# Antibody replacements at a helix and its neighbouring loops on ketosteroid isomerase

A glutamate on a helix of the target, ketosteroid isomerase from unclassified Halobacteriales, met both chains of the starting antibody Fv, surrounded by aromatic rings and polar partners. All structures and binding effects described here were computed, and experiments might show something different.

Target: MDRRDTVERYYRYIDADEYEPLRALLAPEFVHDRSDMRLDGRAAFVAFMRDERPDTETSHELTTLYEADTAIAAEGTLRRVSGDMMFSFVDTFRFDGDVVRALTTYTHSG

Starting design: VH: EVQLVESGGGLVQPGGSLRLSCAASGFSIDSRFVHWVRQAPGKGLEWVGWIGMDGTSGDYADSVKGRFTISADTSKNTAYLQMNSLRAEDTAVYYCARREKGGSYWGQGTLVTVSS VL: DIQMTQSPSSLSASVGDRVTITCRASQDILFFVAWYQQKPGKAPKLLIYSADNIVSGVPSRFSGSGSGTDFTLTISSLQPEDFATYYCQQLLTFRPTFGQGTKVEIK

HC and LC mark the antibody's heavy and light chains, each numbered sequentially. The glutamate, target Glu52, formed a salt bridge with HC Arg99 and a hydrogen bond with HC His35, while HC Phe33 and LC Phe94 lay against it.

## 1. HC 54 and HC 99

With glycine in place of HC Asp54 and glutamate in place of HC Arg99, the candidate scored far below the starting design. Asp54 had only grazed target Asp40, whereas Arg99, in CDR-H3, had paired with target Glu52. Repulsion between glutamates was a plausible cause, but no reliable pose emerged.

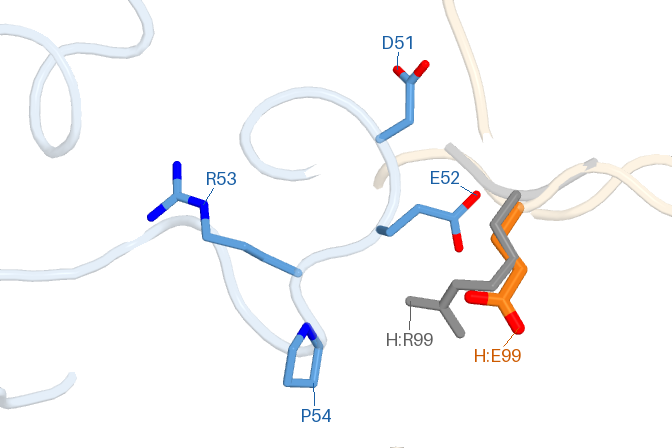
Glutamate (orange) in place of HC Arg99 (gray), laid onto the earlier pose near target Asp51, Glu52 and Arg53 (blue). Each close-up shows one of several predicted models, with close polar atoms joined by dashes; some don't hold up in repeat predictions, and the text doesn't count them.

## 2. HC 99 and LC 30

Lysine in place of HC Arg99 and tyrosine in place of LC Leu30 came out far ahead of the start in the prediction, and both were kept. Lysine still touched target Glu52, though without a salt bridge here. The larger tyrosine, in CDR-L1, retained target Met86 and Phe87 and reached Ser109. Elsewhere, LC Leu91 met target Pro54, and LC Ser50 moved its hydrogen bond from that proline's backbone to target Asp55. Broader packing may have helped, but neither replacement was tested alone.

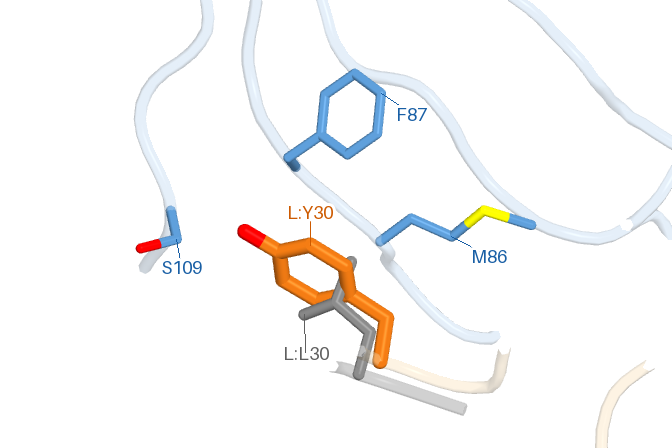
Tyrosine in place of LC Leu30, with target Met86, Phe87 and Ser109.

## 3. HC 33 and LC 50

Valine in place of HC Phe33 and tyrosine in place of LC Ser50 were expected to hurt the best design so far badly. The CDR-H1 ring had covered target Leu39, Ala44, Ala47, Phe48 and Glu52. Valine may have been too small for that largely nonpolar patch, or tyrosine too bulky beside target Asp55; the pose was too uncertain to tell.

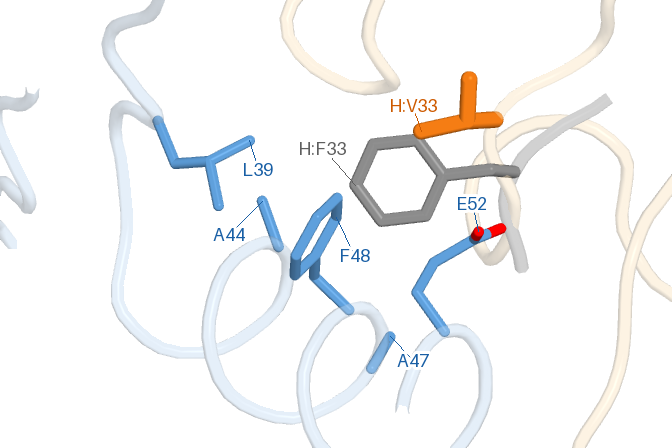
Valine in place of HC Phe33, with target Leu39, Ala44, Ala47, Phe48 and Glu52.

## 4. HC 33 and LC 32

A candidate with arginine in place of HC Phe33 and threonine in place of LC Phe32 was predicted to bind far more weakly. It could not be placed confidently. LC Phe32 had rested on target Pro54, Met86 and Phe87, so polar side chains probably undermined two hydrophobic patches at once.

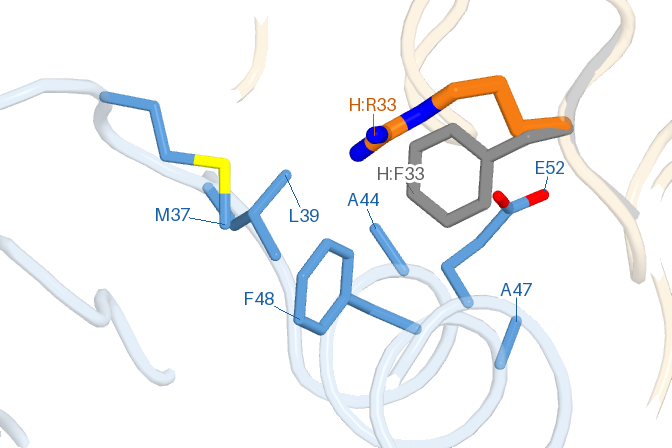
Arginine in place of HC Phe33, laid onto the earlier pose near target Leu39, Phe48 and Glu52.

## 5. HC 101 and LC 93

Arginine in place of HC Lys101, with lysine in place of LC Thr93, scored below the best design so far. Arginine preserved the CDR-H3 salt bridges to target Asp17 and Glu57 and hydrogen-bonded to Thr56, while lysine touched target Asp36 as threonine had. The cost may have lain elsewhere: packing was lost between HC Arg32 and target Asp51, and between LC Phe94 and target Glu52.

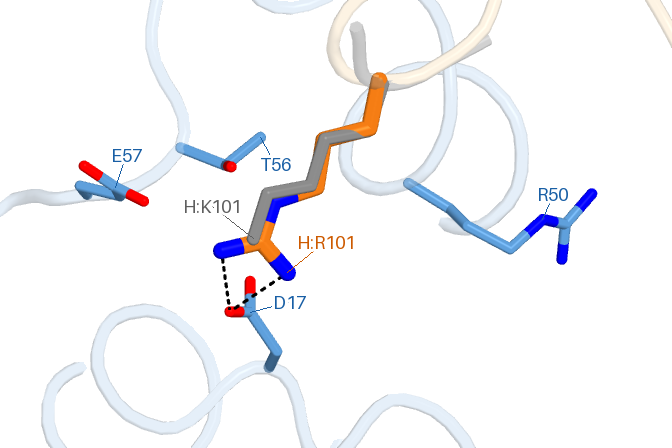
Arginine in place of HC Lys101, with target Asp17, Thr56 and Glu57.

## 6. HC 57 and HC 101

Threonine in place of HC Ser57 and arginine in place of HC Lys101 came out behind in the prediction. Threonine merely brushed target Arg38, as serine had brushed Asp40. Arginine gained target Thr56 but lost the salt bridge to Glu57, possibly a poor trade, although candidate 5 had fallen behind with that bridge intact.

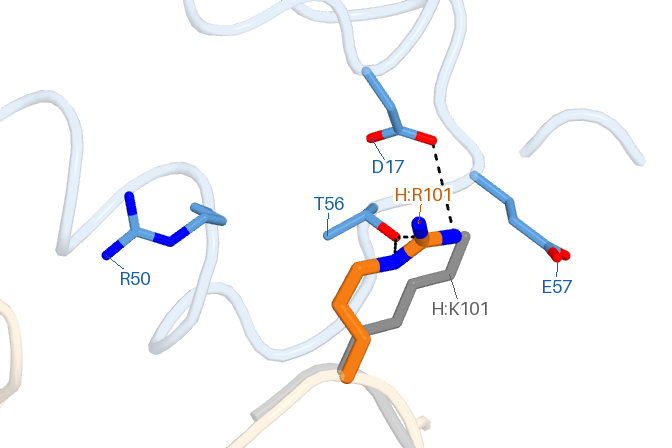
Arginine in place of HC Lys101, near target Asp17, Arg50, Thr56 and Glu57.

## 7. HC 35 and LC 94

With arginine in place of HC His35 and isoleucine in place of LC Phe94, the candidate scored far below the best design so far. Arginine turned the hydrogen bond with target Glu52 into a salt bridge, but isoleucine, in CDR-L3, lost the ring's contacts with target Phe48 and Glu52. HC Ser31 also lost its backbone hydrogen bond to target Arg50. The new charge pair apparently could not offset the disruption.

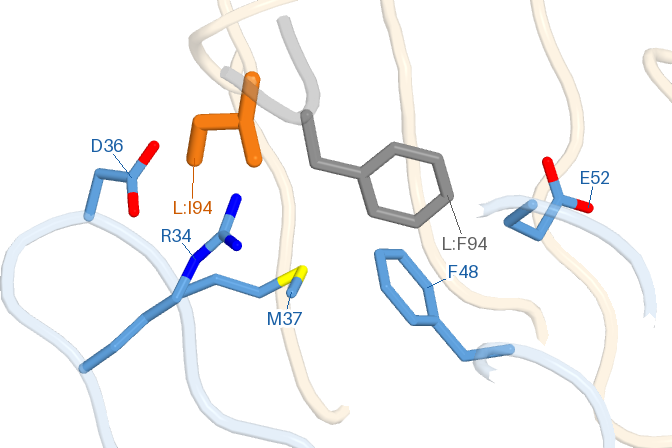
Isoleucine in place of LC Phe94, with target Asp36, Met37, Phe48 and Glu52.

## 8. LC 53 and LC 91

Aspartate in place of LC Asn53 and phenylalanine in place of LC Leu91 were expected to hurt greatly. No dependable pose was found. Asparagine had scarcely reached target Arg80, and leucine had lain against target Pro54. Repulsion from nearby target Asp55 and crowding at the proline were both possible.

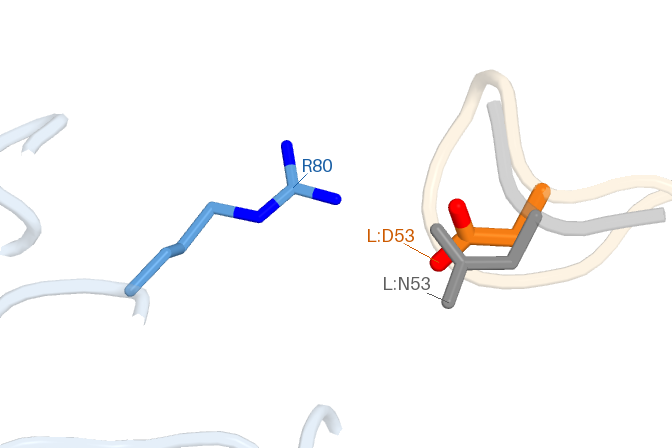
Aspartate in place of LC Asn53, with target Arg80.

## 9. HC 57

With asparagine in place of HC Ser57, the candidate was predicted to bind more tightly and became the best design so far. Serine had hardly touched target Asp40. The longer CDR-H2 amide hydrogen-bonded to that residue's backbone and leaned on target Leu39, which likely explained the gain from this lone replacement.

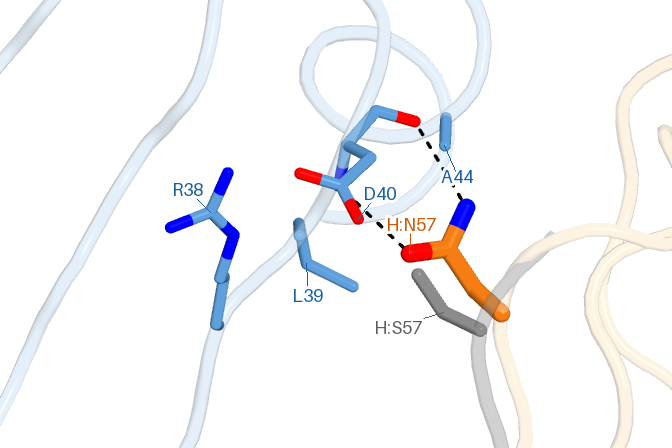
Asparagine in place of HC Ser57, with target Arg38, Leu39 and Asp40.

## 10. HC 102 and LC 53

Histidine in place of HC Gly102 and arginine in place of LC Asn53 scored about level with the best design so far and were not kept. Both original residues had contributed little contact. Histidine reached target Asp55 and Thr56, and arginine formed salt bridges with target Asp55 and Glu57. Its closeness to positively charged target Arg80 may have offset some of the benefit.

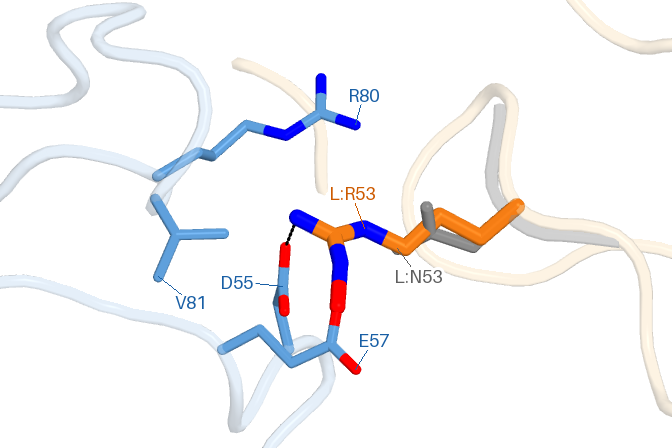
Arginine in place of LC Asn53, with target Asp55, Glu57 and Arg80.

## 11. LC 91 and LC 94

Methionine in place of LC Leu91 and tyrosine in place of LC Phe94 came out behind in the prediction. Methionine stayed on target Pro54. Tyrosine kept target Met37 and Phe48 but lost Glu52 and a backbone hydrogen bond to Asp36, suggesting that the added hydroxyl fitted poorly.

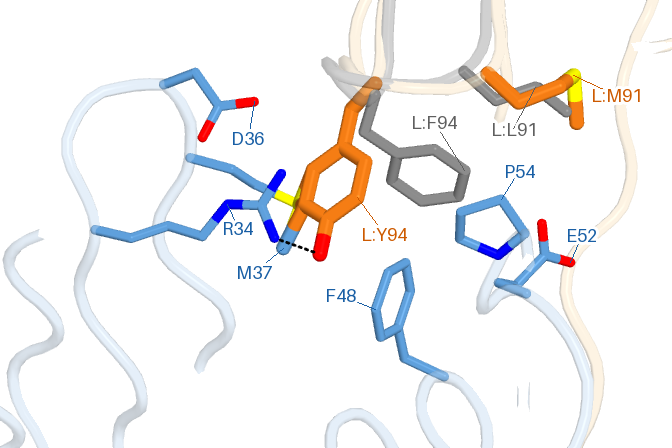
Tyrosine in place of LC Phe94 and methionine in place of LC Leu91, with target Met37, Phe48, Glu52 and Pro54.

## 12. HC 33 and HC 101

A candidate carrying isoleucine in place of HC Phe33 and arginine in place of HC Lys101 was predicted to bind much more weakly. Isoleucine held target Phe48 and Glu52 but gave up Leu39, Ala44 and Ala47. Arginine added links to target Thr56 and Glu57. Losing the broad ring probably mattered, though this arginine had also appeared in earlier setbacks.

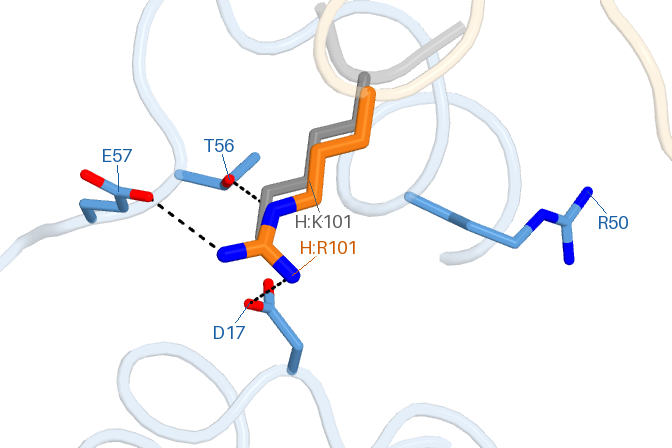
Arginine in place of HC Lys101, beside target Asp17, Thr56 and Glu57.

## 13. HC 33 and LC 92

Tyrosine in place of HC Phe33 and methionine in place of LC Leu92 were expected to make little difference, and neither was retained. Tyrosine still covered target Ala47, Phe48 and Glu52, exchanging packing on Leu39 and Ala44 for a hydrogen bond to the Ala44 backbone. Methionine, like leucine, only skimmed target Arg34 and Asp36. Either ring seemed to suit the helix.

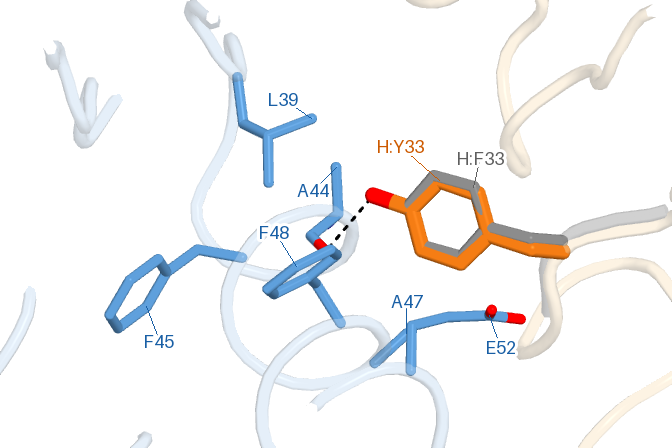
Tyrosine in place of HC Phe33, with target Ala44, Ala47, Phe48 and Glu52.

## 14. HC 52 and LC 53

Phenylalanine in place of HC Gly52 and arginine in place of LC Asn53 scored above the best design so far, and both were carried forward. Where glycine had made no lasting contact, the CDR-H2 ring covered target Ala43, Ala44 and Ala47, whose small side chains presumably left it room. Arginine, in CDR-L2, repeated its contacts from candidate 10. That comparison hinted at a benefit from the ring without isolating it.

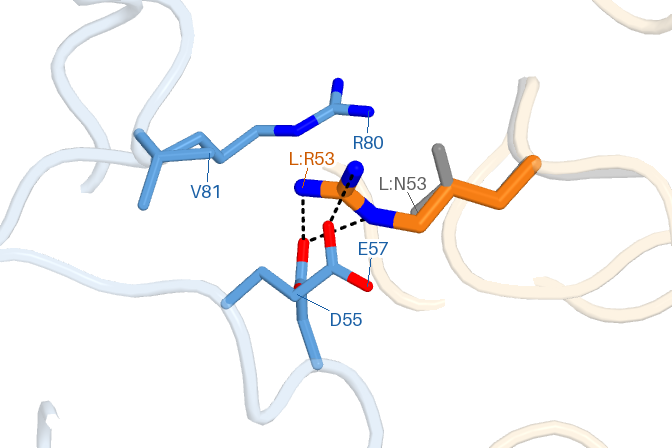
Arginine in place of LC Asn53, near target Asp55, Glu57, Arg80 and Val81.

## 15. HC 100

Histidine in place of HC Glu100 left the prediction essentially unchanged and was set aside. Both side chains only grazed target Asp51, consistent with a peripheral position. HC Lys101 lost its salt bridge to target Glu57, and LC Ser50 its backbone hydrogen bond to target Arg80, at no evident cost.

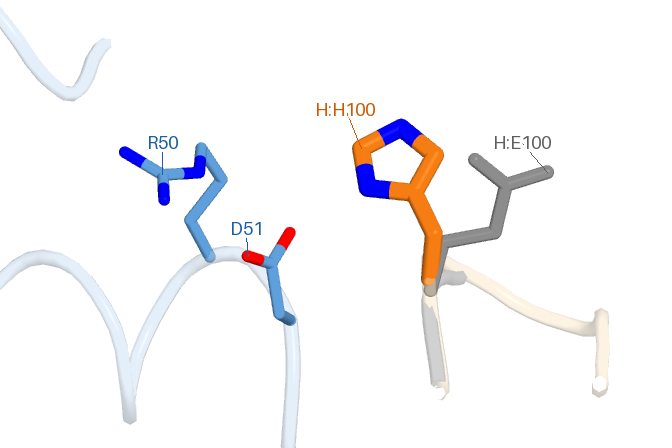
Histidine in place of HC Glu100, with target Arg50 and Asp51.

## 16. LC 50 and LC 94

With isoleucine in place of LC Ser50 and leucine in place of LC Phe94, the candidate scored below the best design so far. Isoleucine touched target Pro54 and Asp55 but lacked serine's hydroxyl bond to the latter. Leucine kept target Met37 and Phe48 but missed Glu52. Either loss could have contributed.

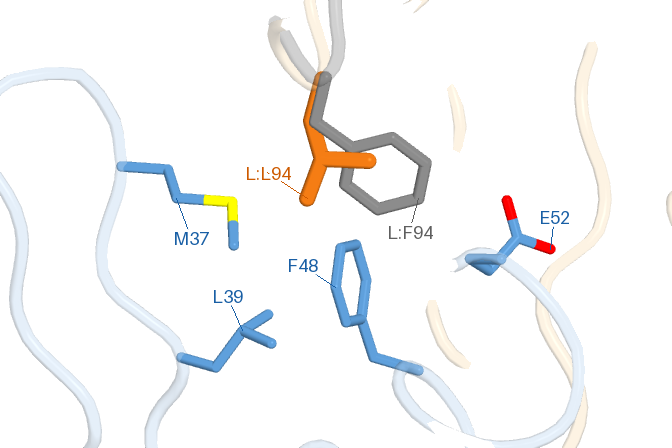
Leucine in place of LC Phe94, with target Met37, Phe48 and Glu52.

## The resulting design

Candidate 14 was the best overall, scoring far above the start with a confidently predicted interface. It carried HC Phe52, Asn57 and Lys99, and LC Tyr30 and Arg53.

Final sequence: VH: EVQLVESGGGLVQPGGSLRLSCAASGFSIDSRFVHWVRQAPGKGLEWVGWIFMDGTNGDYADSVKGRFTISADTSKNTAYLQMNSLRAEDTAVYYCARKEKGGSYWGQGTLVTVSS VL: DIQMTQSPSSLSASVGDRVTITCRASQDIYFFVAWYQQKPGKAPKLLIYSADRIVSGVPSRFSGSGSGTDFTLTISSLQPEDFATYYCQQLLTFRPTFGQGTKVEIK

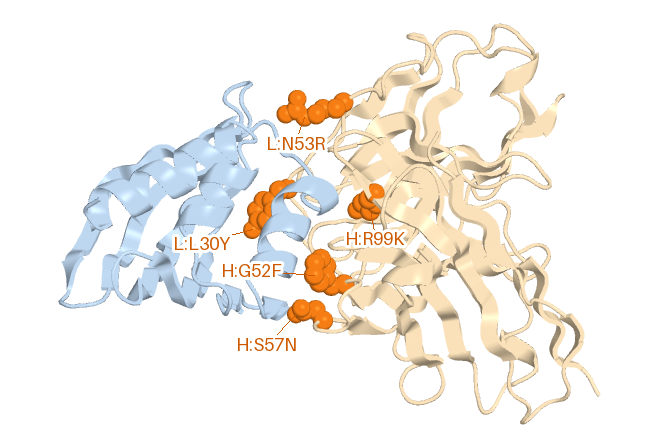
The whole complex, with the target pale blue, the binder pale orange and side chains that differ from the start as orange spheres.

## What the predictions favored

The predictions favored aromatic rings around target Phe48 and Glu52: phenylalanine or tyrosine at HC 33, and phenylalanine at LC 94. The glutamate's polar partners were HC His35 and HC Lys99, which formed a salt bridge with it in the final complex. Further rings covered the target's helical alanines (HC Phe52) and its Met86 patch (LC Tyr30, Phe31 and Phe32).

Among polar positions, asparagine at HC 57, reaching the backbone of target Asp40, was the only gain shown in isolation. HC Lys101, LC Arg53 and LC Ser50 complemented the acidic group of target Asp17, Asp55 and Glu57.

The warnings all came from paired replacements, so individual blame remained uncertain. The predictions disfavored candidates with nonaromatic residues at HC 33 or LC 32, substitutes for LC Phe94, acids at HC 99 or LC 53, arginine at HC 35 or HC 101, larger residues at LC 50, or substitutes for LC Leu91. Extra salt bridges did not rescue candidates that had lost the central aromatic packing.